# Reshaping a minibinder against an FtsJ-domain RNA methyltransferase

The target was a bacterial protein containing an FtsJ ribosomal RNA methyltransferase domain. Its binding site consisted mostly of loops, which presented a mix of aromatic side chains, lysines and exposed backbone.

Target sequence: MASDKFVSRGGIKLQAALDKFKVEVENKVVLDVGSSTGGFVDCLLANGAKKVYALDTAYGELAWKLRNDPRVVVMERTNILYLDSLPEKMDLITIDCGWTKLELVLPVVKKFLKDDGVIIALLKPQYETDKKNLVKGVVSQDLVESIKNEVMTKINDLGFKVQNQMESPILGGGGNKEYLLYITATSSP

Starting binder, 65 residues: MDEEDLDSEQIQILYLLGEPFPYLERFMNGEVTDPRERAQFASHFGVTEEELRGYYEILKRKRNQ

Structure prediction before any mutation:
Amino acid sequence: MASDKFVSRGGIKLQAALDKFKVEVENKVVLDVGSSTGGFVDCLLANGAKKVYALDTAYGELAWKLRNDPRVVVMERTNILYLDSLPEKMDLITIDCGWTKLELVLPVVKKFLKDDGVIIALLKPQYETDKKNLVKGVVSQDLVESIKNEVMTKINDLGFKVQNQMESPILGGGGNKEYLLYITATSSP
Amino acid sequence: MDEEDLDSEQIQILYLLGEPFPYLERFMNGEVTDPRERAQFASHFGVTEEELRGYYEILKRKRNQ
């Protein structure tokens, strides 16, 4: 059995971003927002993460092997938007919150990030744009780049910097292009 | 309610809800209990909870086919 690298396709998306952005995961403390089955978590562990806080609003979704890994702190039935505290600051925060706009999540996670910490976020353009820009839920191909740029501008306006970005190597479930963003927080809120 | 009854905006909502269908199912089954989270989900799509149930029933039928 050599065909499945991660517990879900999400792991492939994160691995590509780690490779492109040259993000060091070895011995890092990571918060994964929107863990679901745990593709991102699996990827982080495979790259040597010291500890992964696996946060999801769902219960029971995280794959068994990840749930039982001593490096994983399972935080189910937890909504990032209303989380008050964590026991420590994060070196890296990974975000895949599905339909939730990045502009809502980023300001909240900033308080959990170390001063030199970094963020990798999955951008899903179909959830970031007006419905008029869609054809059966898929972003019109000629608008994808402008929508991505608008989202990146909003992120910059919130006190972050998009240092780099890449197109995901695989499409989202609905057929939309997705992007991975490499983000740092500025010293000024 | 059936897919052919939907206007162009409602069609986009239906398709956008397809990806988070497992979440929508938990929502409709009473498993999402925080009223702030429920309101945010409905507000993101610009619909009421009653409208969400309509979309859910269409998606559920489509997935059973």

All structures and binding outcomes described here were computed, not measured. In the starting model, the binder's first helix lay against target Gln126, Tyr127 and the loop from Lys131 to Gly137, while its second and third helices met target Trp99. Each step altered the best design so far, called the baseline, and every substitution was in the binder.

## 1. Arg36→Asp

Arg36, in the third helix, rested against target Tyr82. With aspartate there, predicted affinity was lower. Asp36 made no lasting contact and the binder sat differently, perhaps because a short acid could not replace arginine's long reach to the ring.

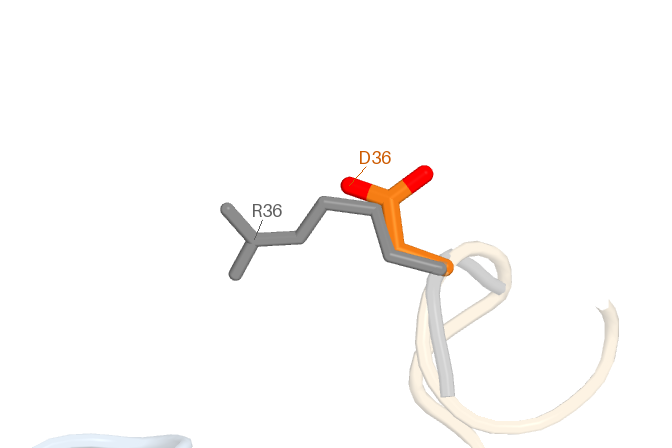
Arg36→Asp, with the old side chain gray and the new one orange; target residues, blue in other close-ups, are too distant to appear. These views use one predicted model apiece and draw its polar contacts as dashes; the text goes by what most predictions agree on, which may be fewer bonds.

## 2. Ile13→Ser

In the first helix, Ile13 leaned on target Lys131. The variant came out far behind in the prediction. The binder shifted, and Ser13 hydrogen-bonded to target Arg77. Isoleucine's nonpolar contact with the lysine had probably helped position the helix.

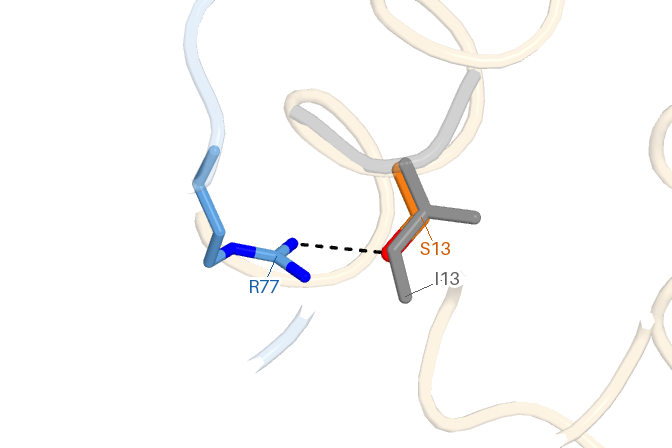
Ile13→Ser, shown with target Arg77.

## 3. Tyr23→Ala

Tyr23, in the second helix, lay against target Trp99. The predicted effect was strongly negative. The binder could no longer be placed reliably, which suggested that a methyl group was too little to replace the aromatic ring beside the tryptophan.

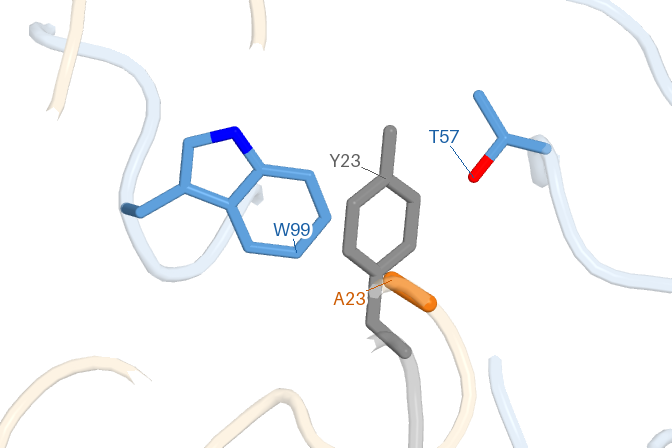
Tyr23→Ala beside target Thr57 and Trp99.

## 4. Gln12→Thr + Leu16→Arg + Phe41→Leu

Gln12 touched target Lys131, Leu134 and Val135 and hydrogen-bonded to the backbone of Lys136 and Gly137. Binder Leu16 met target Gln126, Tyr127 and Leu134, while binder Phe41 met target Trp99. Predicted affinity was much lower, and no dependable binding arrangement emerged. Burying a charge at position 16 was a plausible cause, but the three effects could not be separated.

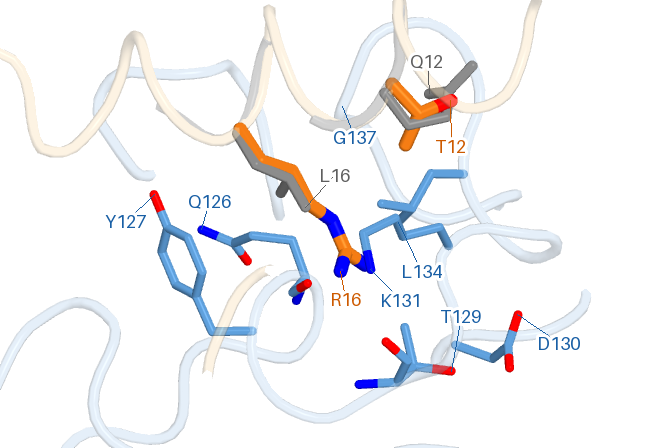
Leu16→Arg and Gln12→Thr, overlaid on the baseline near target Gln126, Tyr127, Lys131 and Leu134.

## 5. Gln12→Ser

This step changed only Gln12, the first-helix residue reaching along the target loop from Lys131 to Gly137. The variant came out ahead in the prediction and became the baseline.

Ser12 kept the contact with target Leu134 and the hydrogen bonds to the Lys136 and Gly137 backbone. Elsewhere, binder Ile11 reached target Lys136, and binder Glu19 gained a salt bridge with target Lys124 while trading one acidic target neighbor, Glu178, for another, Asp96. The shorter side chain may have let the helix settle more comfortably against the loop.

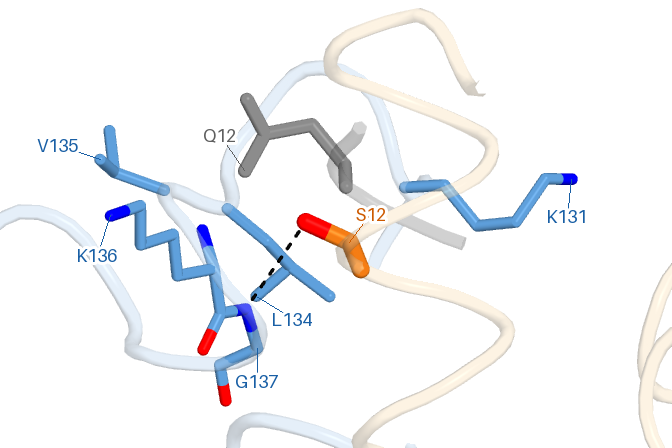
Gln12→Ser with target Lys131, Leu134, Val135, Lys136 and Gly137.

## 6. Glu9→Lys + Glu31→Arg + Arg36→Lys

Glu9, Glu31 and Arg36 only grazed target Lys131, Arg77 and Tyr82, respectively. Together, the substitutions had a large negative predicted effect, leaving the binder's position uncertain. Reversing two charges near basic target residues may have caused repulsion, though no substitution was tested alone.

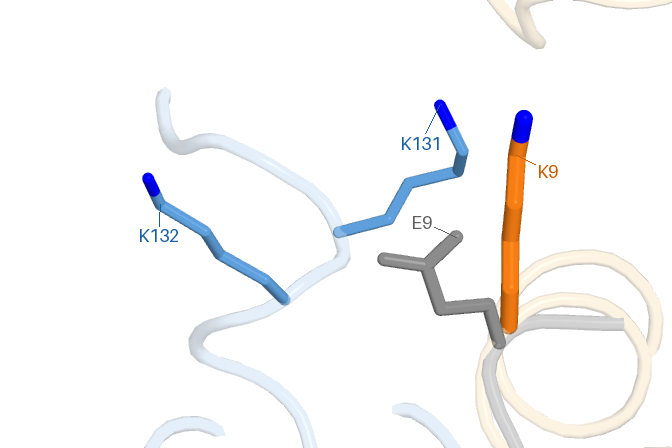
Glu9→Lys, overlaid on the baseline near target Lys131 and Lys132.

## 7. Glu19→Gln + Arg26→Asp + Phe41→Trp

Glu19 paired with target Lys124 and hydrogen-bonded to Tyr127. Binder Arg26 bonded to the target's Thr57 backbone and touched Ala58 and Arg77, and binder Phe41 lay on target Trp99. This combination fell far behind in the prediction and yielded no credible complex. The lost salt bridge, the shortened reach at position 26 or crowding at position 41 could each have contributed.

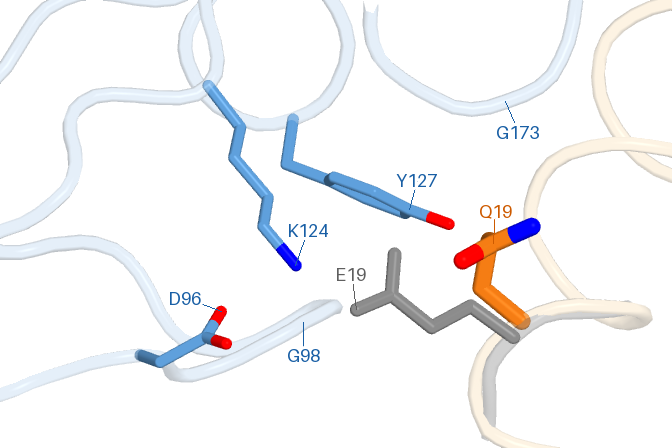
Glu19→Gln, overlaid on the baseline near target Asp96, Lys124 and Tyr127.

## 8. Leu16→Trp

Leu16, in the first helix, nestled among target Gln126, Tyr127 and Leu134. Tryptophan gave much lower predicted affinity. It kept those neighbors, added target Asp130 and Lys131, and bonded to the Gln126 backbone, but binder Ser12 swapped its hydrogen bond to target Gly137 for one to Leu134. The bulky ring probably disturbed the fit against the loop, despite touching more of it.

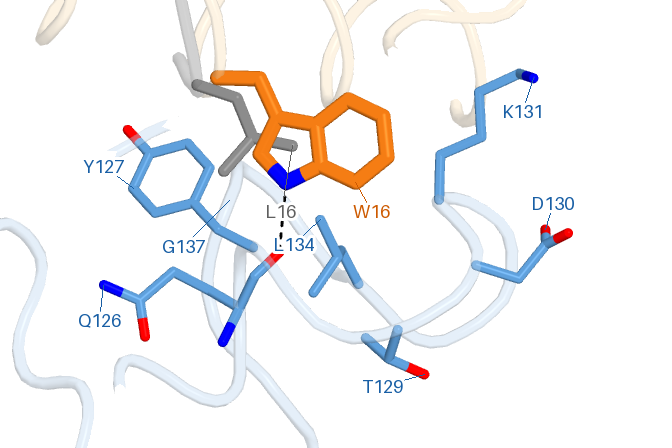
Leu16→Trp among target Gln126, Tyr127, Asp130, Lys131 and Leu134.

## 9. Ile11→Tyr + Arg26→Ile + Arg36→Pro

Ile11 contacted target Lys136, Arg26 met target Thr57, Ala58 and Arg77, and Arg36 brushed target Tyr82. The predicted effect was sharply negative, with no trustworthy placement of the binder. Isoleucine's side chain could not hydrogen-bond and proline may have strained the third helix, but the cause remained unresolved.

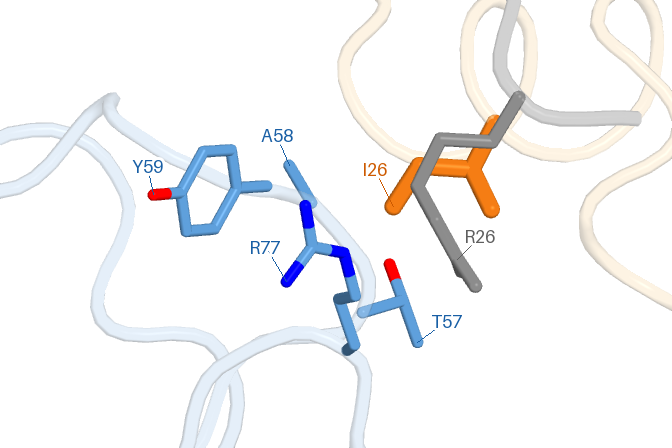
Arg26→Ile, overlaid on the baseline near target Thr57, Ala58, Tyr59 and Arg77.

## 10. Glu9→Trp

Glu9, in the first helix, made only glancing contact with target Lys131. Predicted affinity was far lower, and the model found no convincing way to seat the binder. So light a contact hardly explained the loss. As in step 6, however, an acid had been removed near a lysine-rich loop, so longer-range attraction may have mattered.

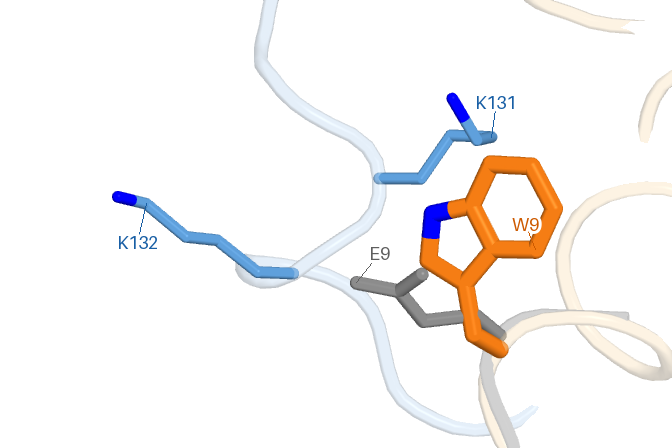
Glu9→Trp, overlaid on the baseline near target Lys131 and Lys132.

## 11. Ala42→Leu

Ala42, in the third helix, had no lasting contact with the target. The prediction was essentially unchanged, and the baseline stayed. Although binder Gln40 picked up a contact with target Trp99, Leu42 remained outside the interface, which likely explained the tie.

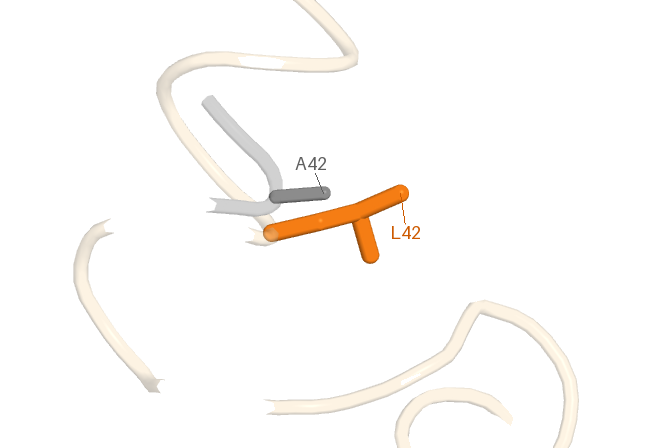
Ala42→Leu, with no target residue near enough to draw.

## 12. Ser12→Asp

Ser12 touched target Leu134 and bonded to the backbone of Lys136 and Gly137. Aspartate came out behind in the prediction. It preserved those contacts, but binder Glu19 lost its salt bridge to target Lys124 and moved its hydrogen bond from target Tyr127 to Gln126. The cost of partly burying a charge against the loop was one possible explanation.

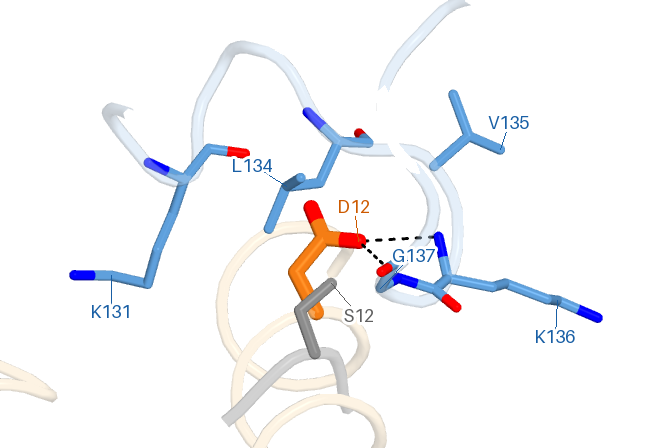
Ser12→Asp with target Leu134, Lys136 and Gly137.

## 13. Pro20→Val

Pro20, in the loop after the first helix, sat against target Trp99. Predicted affinity was higher with valine, which joined Ser12 in the baseline.

Val20 only skimmed target Trp99 and Tyr127. Binder Leu16 now reached target Gly137, and binder Glu19 gave up its bonds to target Lys124 and Tyr127 for a hydrogen bond to Gln126 and contact with Gly174. Removing the rigid proline may have let neighboring residues adjust. The salt bridge, lost both here and in step 12, appeared dispensable.

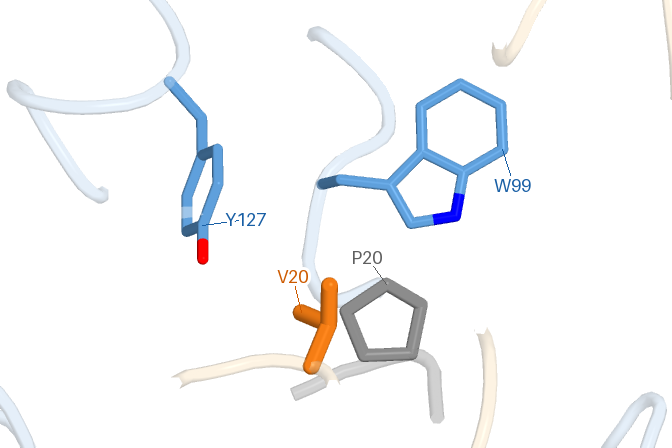
Pro20→Val beside target Trp99 and Tyr127.

## 14. Val32→Ile

Val32 lay in a binder loop with no regular target partner. The variant came out level in the prediction and was not kept. Ile32 also stayed clear of the target, and changes elsewhere, including binder Arg26 exchanging its bond to target Thr57 for a salt bridge with Glu61, apparently mattered little overall.

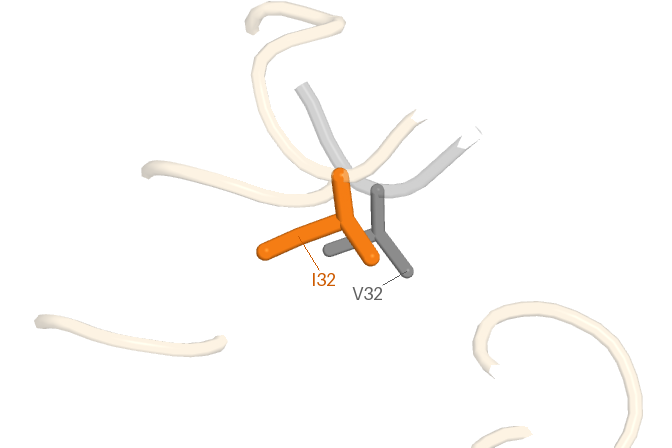
Val32→Ile, with no target residue close enough to show.

## 15. Asp5→Asn + Gln40→His + Leu52→Ala

Gln40, in the third helix, touched target Trp99, whereas Asp5 in the opening loop and Leu52 in the fourth helix had no persistent target contacts. The predicted effect was positive, and all three substitutions were carried forward.

His40 lay against target Trp99, Thr100 and Leu104, while Asn5 and Ala52 stayed off the interface. The backbone of binder Arg36 gained a hydrogen bond to target Tyr82, and binder Phe45 gained contact with target Trp99 while losing Lys131. Histidine's flat ring may have suited this patch, although the gain could not be assigned to it alone.

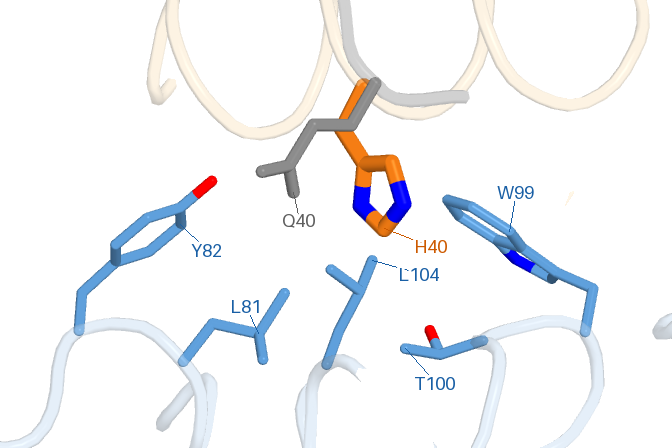
Gln40→His among target Leu81, Tyr82, Trp99, Thr100 and Leu104.

## 16. Ser12→Tyr

Ser12 still met target Leu134 and the backbone of Lys136 and Gly137. With tyrosine, predicted affinity was much lower and the binding arrangement became unreliable. The ring was probably too large for a space that had favored serine over glutamine.

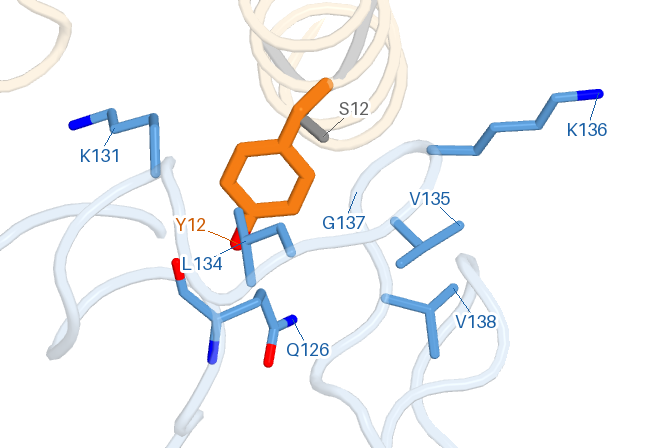
Ser12→Tyr, overlaid on the baseline near target Leu134, Lys136 and Gly137.

## 17. Ile11→Val

Ile11, in the first helix, rested on target Lys136. The predicted effect was neutral, so isoleucine stayed. Val11 made the same contact, suggesting that the extra carbon contributed little.

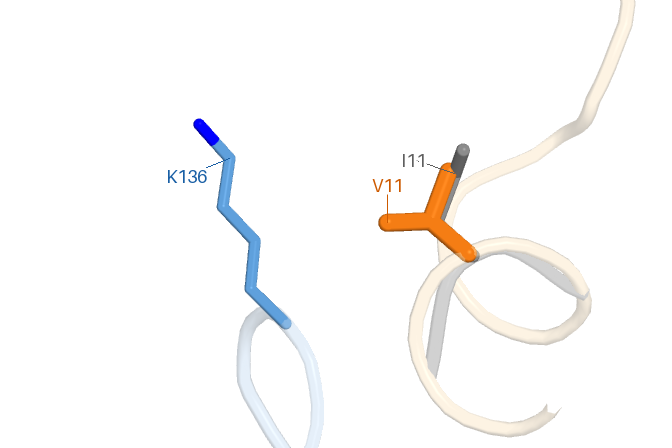
Ile11→Val beside target Lys136.

## The final design and what the target favored

The best design came from step 15 and finished far ahead of the start in the prediction. It carried Asp5→Asn + Gln12→Ser + Pro20→Val + Gln40→His + Leu52→Ala.

Final sequence: MDEENLDSEQISILYLLGEVFPYLERFMNGEVTDPRERAHFASHFGVTEEEARGYYEILKRKRNQ

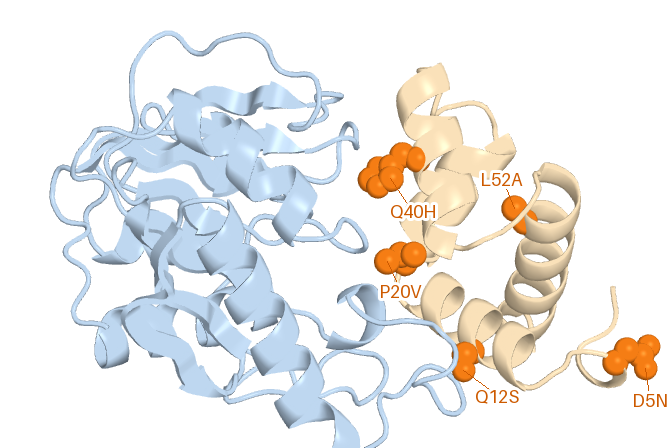
The final complex, with the target pale blue, the binder pale orange and the side chains changed from the start as orange spheres.

The predictions favored a binder that held two neighboring patches. Around target Trp99, the best design placed binder Val20 and the rings of Tyr23, His40, Phe41, His44 and Phe45, the last two also reaching target Tyr127. Single substitutions supported valine over proline at position 20 and tyrosine over alanine at 23.

Along the target stretch from Gln126 to Gly137, the predictions favored a small, uncharged hydrogen-bonding serine at binder position 12, medium-sized nonpolar side chains at 13 and 16, and glutamate at 9. Beside target Tyr82, they preferred arginine to aspartate at binder position 36.

They argued against bulky rings at binder positions 9, 12 and 16, an acid at 12 and, less certainly, added positive charge near the target's basic residues. Modest nonpolar changes at 11, 32 and 42 made little predicted difference.